Engineer: The target is a c-type cytochrome from Nioella sp.

Target sequence: MVSHSKPAAMALVALLGLSACQQQAPDAGAGAMFYRATCATCHEPGSRPQAPDLTELAAMNGGRFPMARVTRIIDGRSDLRAHGSPMPVWGAILTGPEVRDLAAYLAAIQQ

Starting minibinder: MSLDEEQKTILIERIKEIDEMLKEVEPGSENARRLKAVLARIMAVAKEPLPAYLTEEEFRGHLEFLKEMAQ

The two are predicted to dock like this:
């Protein structure tokens, strides 16, 4: 009789562990909201001729989405951007998780 | 890092867009909180006055984030 209670307790602990891991994953749904708030107006076709089409980033990189480079470009505090870029330094405004969620959304919309 | 004139203009346009988005989301929702957090930080960087619907308590945490990044 005592052995049956221990398996149930072990199962409960395992479920709690799985829940904790979910909270650390990038959230592309939040990324879509941040994209509308910060990116969409300038990167829409016809808005700014110099702003690249954000759905073609993987295509411009040999079919692979360059997650680390995109994240650094959004951040803007490294030297990856061209001098005089009008794009805000989003790493000075957005948190690391917010930039990560944005980049996850961009990866999800690649054509 | 200094904010140039074109970047500030873009940030002011973002303020207007986020204000519109906040009208579309449920008050008190997680999405409303996320948008308010981004808005407060944009306004601080752009040196714009707080809108009436942001409380100073909500804004204080975002100001601390910006101060840490500056140091």
């Amino acid at each position: 009789m005592v052995s049956h209670s221990k398996p149930a307790a072990m199962a409960l602990v395992a479920l709690l562990g799985l829940s904790a891991c979910q909270q650390q994953a990038p959230d592309a749904g939040a990324g879509a909201m941040f994209y509308r708030a910060t990116c969409a107006t300038c990167h829409e076709p016809g808005s700014r001729p110099q702003a690249p089409d954000l759905t073609e980033l993987a295509a411009m990189n040999g079919g692979r989405f360059p997650m680390a480079r995109v994240t650094r470009i959004i951040d803007g505090r490294s030297d990856l951007r061209a001098h005089g870029s009008p794009m805000p330094v989003w790493g000075a405004i957005l948190t690391g998780p917010e930039v990560r969620d944005l980049a996850a959304y961009l990866a999800a919309i690649q054509q | 890092m200094s904010l140039d004139e074109e970047q500030k203009t873009i940030l002011i346009e973002r303020i207007k867009e986020i204000d519109e988005m906040l009208k579309e989301v449920e008050p008190g929702s997680e999405n409303a909180r996320r948008l308010k957090a981004v808005l407060a930080r944009i306004m601080a960087v752009a040196k714009e006055p707080l809108p009436a619907y942001l409380t100073e308590e909500e804004f204080r945490g975002h100001l601390e984030f910006l101060k840490e990044m500056a140091q």

Every structure and binding outcome here is computed, and nothing is measured.

The first mutant is p.Asn31Asp, where the binder's helix 2 touches target Met33. My colleague expects poorer binding. Do you agree?

Analyst: No, predicted binding is comparable, so the parent sequence stays. Aspartate is similar in size and still touches Met33, though binder Gln7 loses contact with target Pro88.

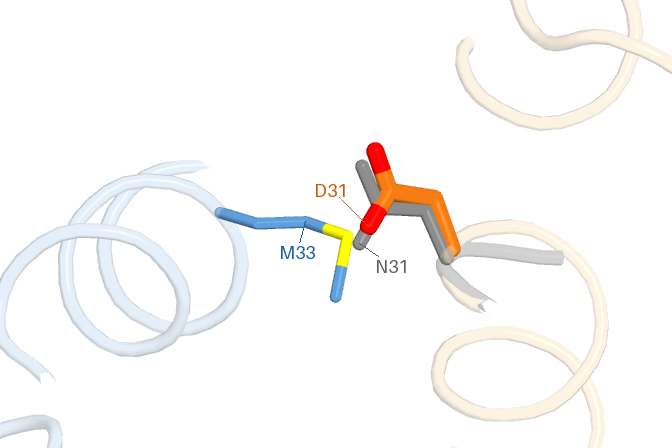
Mutation p.Asn31Asp is shown beside target Met33, with the old side chain gray, the new orange and the target blue. Dashes in these pictures mark polar contacts in a single prediction; a bond that most other predictions lack is treated as absent in the text.

Engineer: Binder Arg14, in helix 1, lies against target Thr38, Thr41 and Trp90 and hydrogen-bonds to Thr41. Is binding worse or better with p.Arg14Ala plus p.Asn31Asp?

Analyst: Far worse in the prediction, with no reliable bound arrangement. Since p.Asn31Asp alone changes little, the alanine is the likely cause.

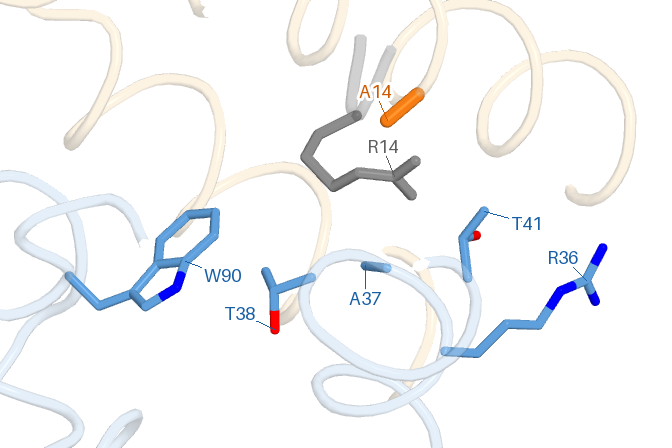
Mutation p.Arg14Ala is overlaid on the parent's pose near target Thr38, Thr41 and Trp90.

Engineer: Does p.Arg14Pro with p.Ile15Val improve complementarity? The same arginine goes, along with a neighbour that has no steady target contact.

Analyst: No, modelled binding is about unchanged. Pro14 keeps only target Trp90. Binder Glu6 loses target Arg48 and Pro86, and binder Gln7 its bond to target Ser85, while binder Glu17 gains packing against target Arg36. Arginine is evidently replaceable here, but the contacts don't explain why this pair is tolerated.

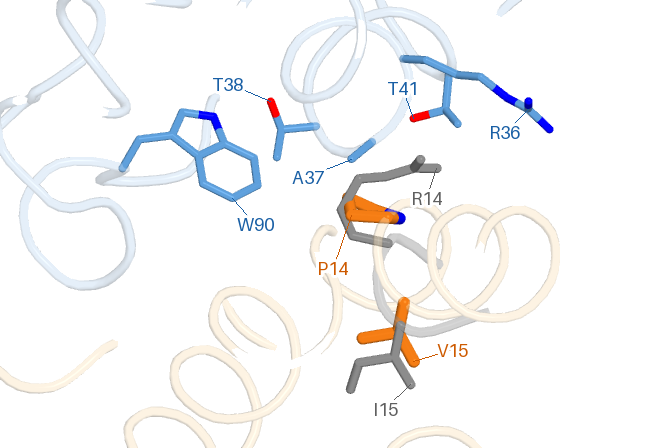
Mutations p.Arg14Pro and p.Ile15Val appear with target Arg36, Thr41 and Trp90.

Engineer: Binder Arg41, in helix 2, rests on target Ile93, hydrogen-bonds to its backbone and forms a salt bridge with target Glu98. Would p.Arg41Met bind better or worse than the parent sequence?

Analyst: Much worse, as computed, and the binder has no dependable placement. Methionine is long and flexible but supplies neither the charge nor the hydrogen-bond donor, which probably matters.

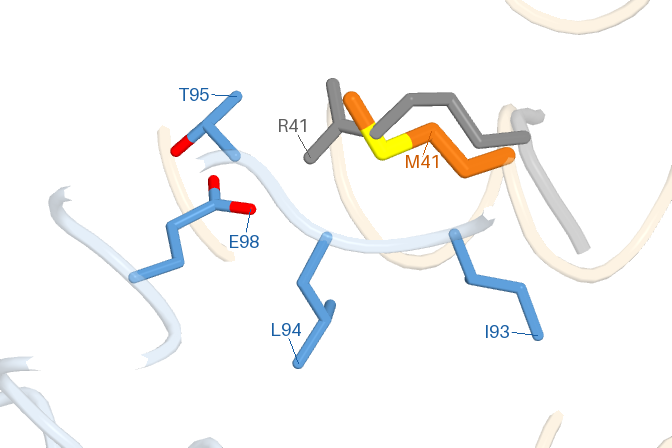
Mutation p.Arg41Met appears with target Ile93 and Glu98.

Engineer: What's p.Arg41Tyr likely to do at that same spot by target Ile93 and Glu98?

Analyst: Likely diminish binding greatly, and again no trustworthy complex is predicted. Tyrosine can pack and donate a hydrogen bond, so both replacements suggest a need for arginine's charge and geometry.

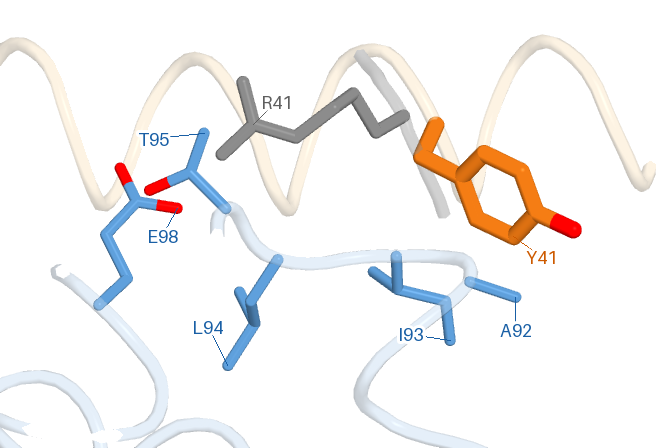
Mutation p.Arg41Tyr appears with target Ala92, Ile93 and Glu98.

Engineer: Also in helix 2, binder Arg34 touches target Met33 and Phe34, and binder Leu35 touches Met33. Would p.Arg34Leu with p.Leu35Gln leave binding unaffected?

Analyst: No, predicted binding drops sharply. Leu34 keeps both partners, while Gln35 trades packing for a hydrogen bond to Met33's backbone. Binder Met21 also loses Met33, and target Ile93 gains binder Ile42 but loses binder Val45. A polar group may disturb this hydrophobic patch, though the two mutations can't be separated.

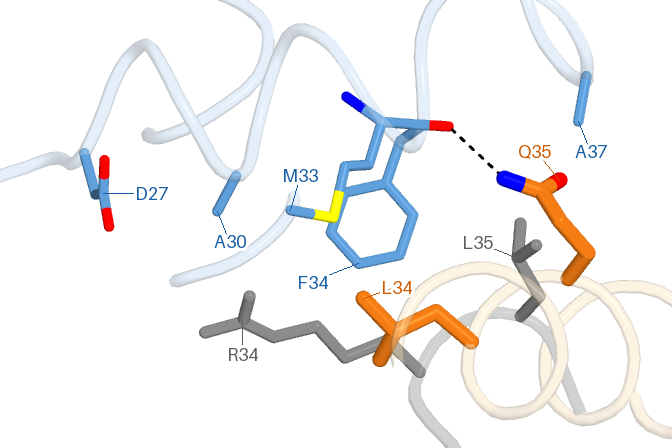
Mutations p.Arg34Leu and p.Leu35Gln appear with target Asp27, Met33 and Phe34.

Engineer: Binder Gln7, in helix 1, lies along target Pro86, Met87 and Pro88 and hydrogen-bonds to the backbone of Ser85 and Met87. My colleague thinks p.Gln7Lys binds more poorly. Is that so?

Analyst: No, it is predicted to bind more strongly, and it becomes the parent sequence. Lys7 gives up those hydrogen bonds but keeps the packing, and binder Leu3 now meets target Gly84 and Pro86. The start of the helix may sit better against this loop.

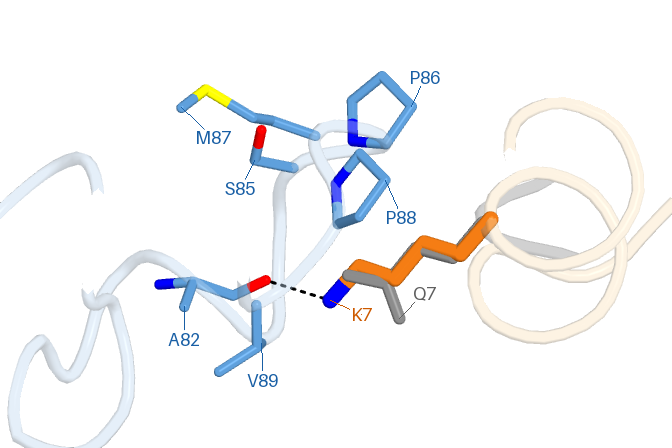
Mutation p.Gln7Lys appears with target Ser85, Pro86, Met87 and Pro88.

Engineer: Binder Glu6, in helix 1, forms a salt bridge with target Arg48 and touches Pro86. Binder Ile42, in helix 2, meets target Trp90. Is binding worse or better with p.Glu6Tyr and p.Ile42Pro?

Analyst: Far worse, with no convincing complex predicted. Tyrosine cannot keep the salt bridge, and proline may distort helix 2, but neither effect is isolated.

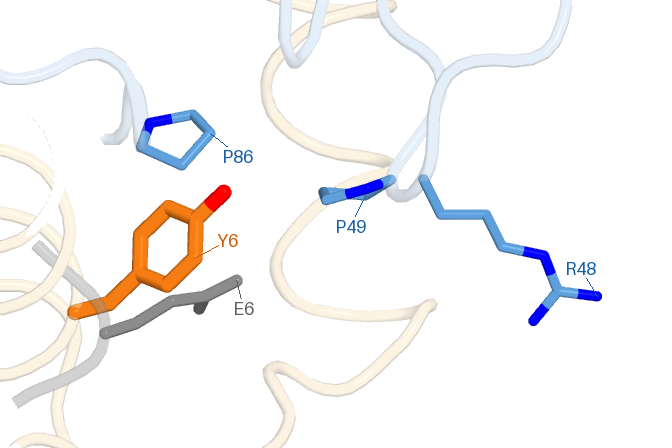
Mutation p.Glu6Tyr appears with target Arg48, Pro49 and Pro86.

Engineer: Binder Thr9, in helix 1, has no steady target contact. Does p.Thr9Ile improve the fit?

Analyst: No, computed binding is essentially unchanged, and the mutation isn't kept. Ile9 also stays off the target, which probably explains it, although binder Ile10 loses target Arg48.

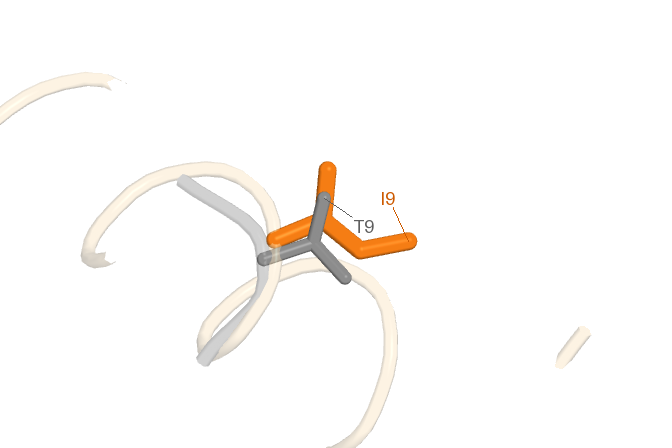
Mutation p.Thr9Ile is shown with no target residue close enough to draw.

Engineer: Next door, binder Ile10 nestles against target Arg48, Pro86 and Pro88. Would p.Ile10Trp bind better or worse?

Analyst: It is expected to bind much worse. Trp10 keeps Pro88 and reaches target Trp90 but loses the other two. Binder Glu6 loses Arg48 and Pro86 too, and binder Leu3 leaves target Gly84. New contacts from binder Arg14 to target Ala37 and binder Arg34 to target Ala30 don't compensate. The ring seems too bulky for helix 1 to stay seated as before.

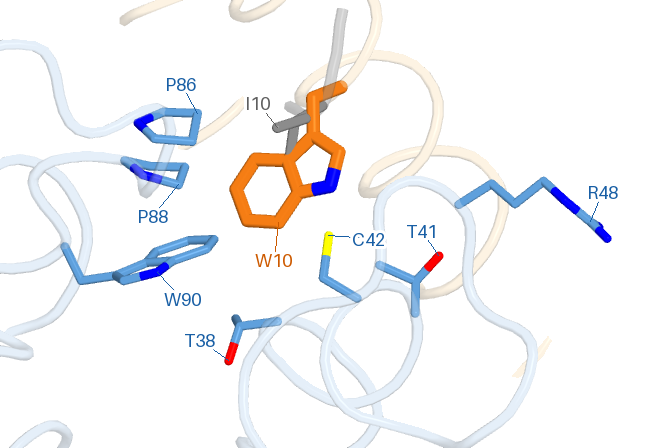
Mutation p.Ile10Trp appears with target Arg48, Pro86, Pro88 and Trp90.

Engineer: What's p.Arg14Ala likely to do alone? In this parent sequence, Arg14 touches target Thr38 and Trp90 and hydrogen-bonds to Thr41.

Analyst: Likely weaken binding severely, as the prediction yields no reliable docking. This isolates the alanine as harmful. Lost arginine contacts can't be the whole explanation, given the tolerated proline mutant; perhaps proline preserves packing against Trp90 that alanine cannot.

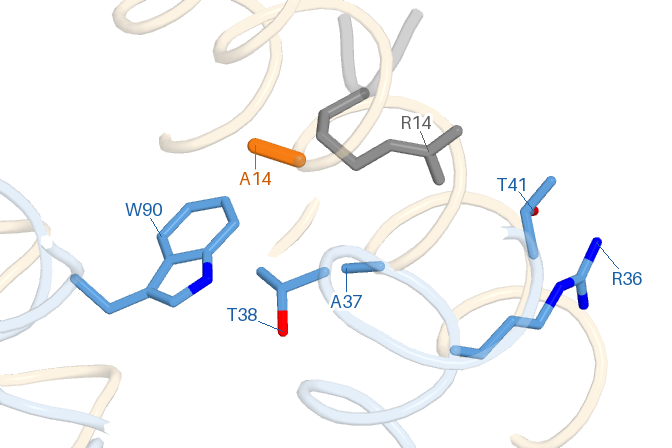
Mutation p.Arg14Ala is superimposed on the parent's pose beside target Thr38, Thr41 and Trp90.

Engineer: Binder Leu11, in helix 1, sits among target Pro88, Trp90 and Ile93. Is it true that p.Leu11Phe leaves binding unaffected?

Analyst: No, modelled binding drops. Phe11 keeps Pro88 and Ile93 but loses Trp90. Binder Arg14 also loses Trp90 while gaining a bond to target Ala37's backbone, and binder Lys7 loses target Met87 and Pro88. Shape apparently matters here as well as hydrophobicity.

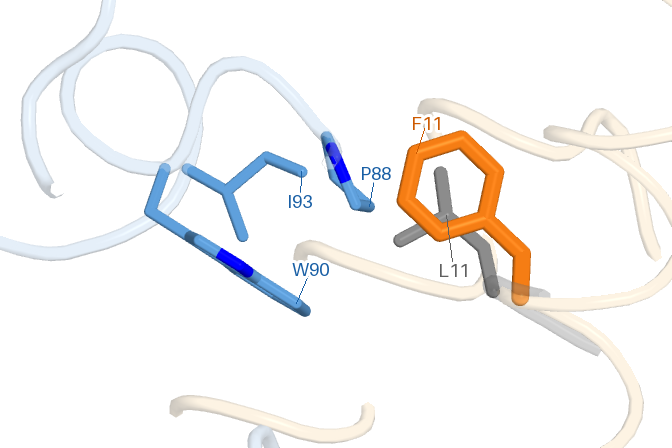
Mutation p.Leu11Phe appears with target Pro88, Trp90 and Ile93.

Engineer: Take p.Glu6Leu with p.Pro49Tyr. Binder Glu6 contacts target Arg48 and Pro86, while the binder's Pro49, in a loop, has no steady partner. My colleague expects weaker binding. Your opinion?

Analyst: Predicted binding is comparable. Leu6 keeps Pro86 and meets the target's own Pro49, so packing may offset the lost salt bridge. Binder Arg14 gains a bond to target Ala37's backbone, while binder Lys7 loses target Met87 and Pro88, and binder Ile10 loses Arg48.

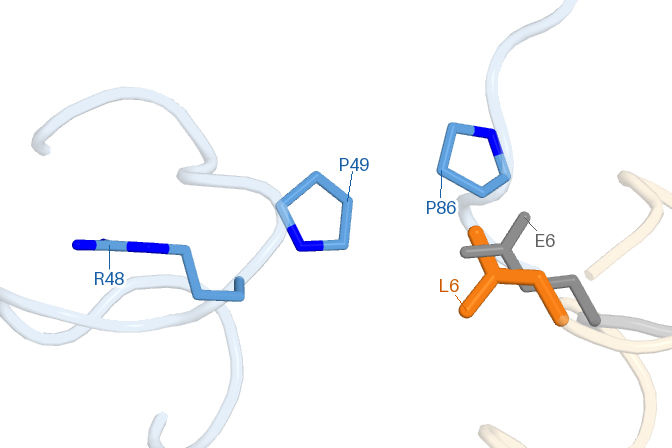
Mutation p.Glu6Leu appears with target Arg48, Pro49 and Pro86.

Engineer: In helix 1, binder Leu3 covers target Gly84 and Pro86, and binder Leu11 meets target Pro88, Trp90 and Ile93. Is binding worse or better with p.Leu3Glu and p.Leu11Gln?

Analyst: Far worse, as modelled. Glu3 retains only Gly84, and Gln11 merely grazes Ile93. Polar side chains probably suit these nonpolar surfaces poorly, though each mutation's share is unknown.

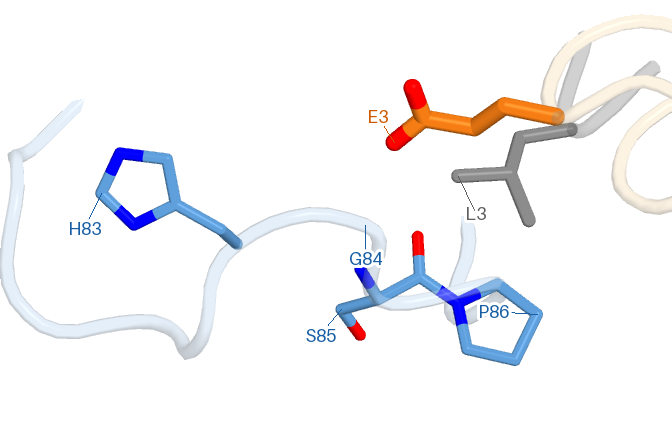
Mutation p.Leu3Glu appears with target Gly84 and Pro86.

Engineer: Binder Glu6 pairs with target Arg48 and touches Pro86, and binder Lys7 follows target Pro86 through Pro88. Does p.Glu6Arg with p.Lys7Arg improve complementarity?

Analyst: No, predicted binding stays about level. Arg6 loses the salt bridge and only brushes target Gly84 and Pro86, and binder Ile10 loses Arg48. Arg7 touches Pro86 and Pro88 and hydrogen-bonds to the backbone of target Ser85 and Met87, but approaches the positive target Arg81. Gains and losses may cancel.

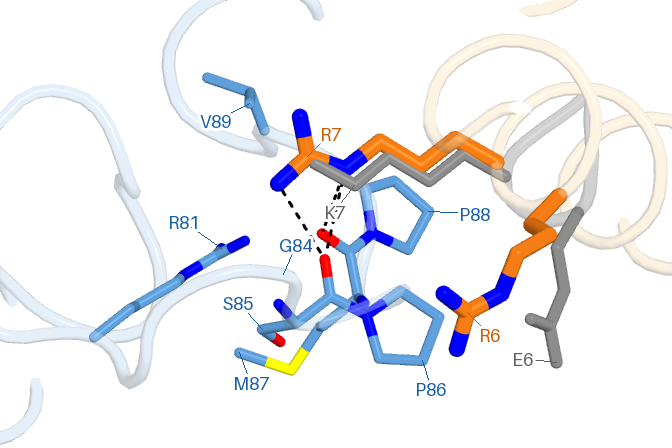
Mutations p.Glu6Arg and p.Lys7Arg appear with target Arg81, Ser85, Pro86 and Met87.

Engineer: Neither binder Thr9 in helix 1 nor Ala44 in helix 2 steadily touches the target. Would p.Thr9Ile with p.Ala44Glu bind better or worse?

Analyst: Better, by prediction, so both are carried forward. Neither new residue makes steady contact. Binder Lys7 gains a hydrogen bond to target Ser85's backbone, while binder Phe65 and Met69 lose target Leu94 and Ala92, respectively. Since p.Thr9Ile alone is neutral, p.Ala44Glu or the combination seems responsible, but the contacts don't show how.

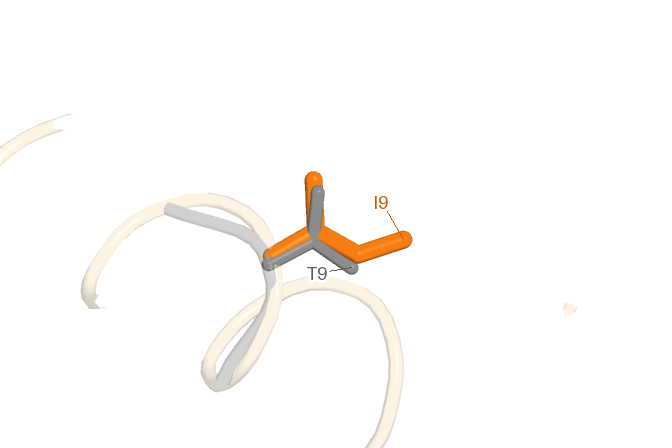
Mutation p.Thr9Ile is shown without target residues, none being near enough to draw.

Engineer: Which design comes out best overall?

Analyst: The one carrying p.Gln7Lys, p.Thr9Ile and p.Ala44Glu. It has a confidently modelled interface and is predicted to bind better than the start.

Final sequence: MSLDEEKKIILIERIKEIDEMLKEVEPGSENARRLKAVLARIMEVAKEPLPAYLTEEEFRGHLEFLKEMAQ

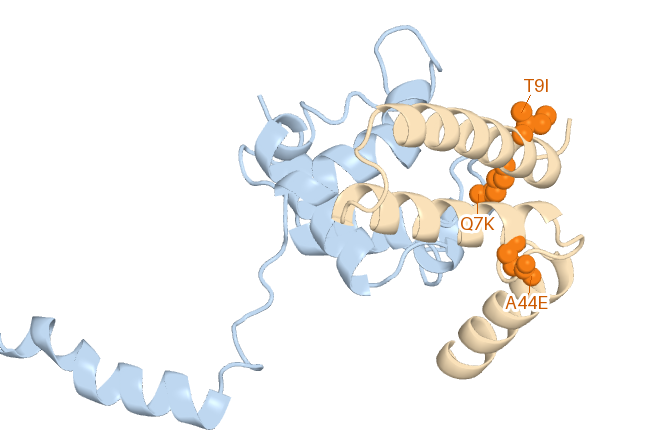
The whole final complex shows the target in pale blue, the binder in pale orange and the side chains changed from the start as orange spheres.

Engineer: What does this target want from a binder?

Analyst: The predictions favor a close fit of helix 1 against the target's Gly84 to Trp90 stretch. That means aliphatic side chains at binder Leu3, Ile10 and Leu11, and lysine over glutamine at position 7. Binder Arg14 reaches target Thr41 and Trp90, and binder Arg41 holds target Ile93 and Glu98. Position 6 is more forgiving, accepting leucine or arginine in double mutants.

Binder Met21, Leu35, Val38 and Ile42 cover nonpolar target surface, and binder Glu17 and Glu24 pair with target Arg36, though no single mutation tests these.

The predictions disfavor bulky aromatics at binder positions 10 and 11, alanine at 14, and methionine or tyrosine at 41. On the less direct evidence of double mutants, they also argue against making the interface leucines polar or putting proline at 42.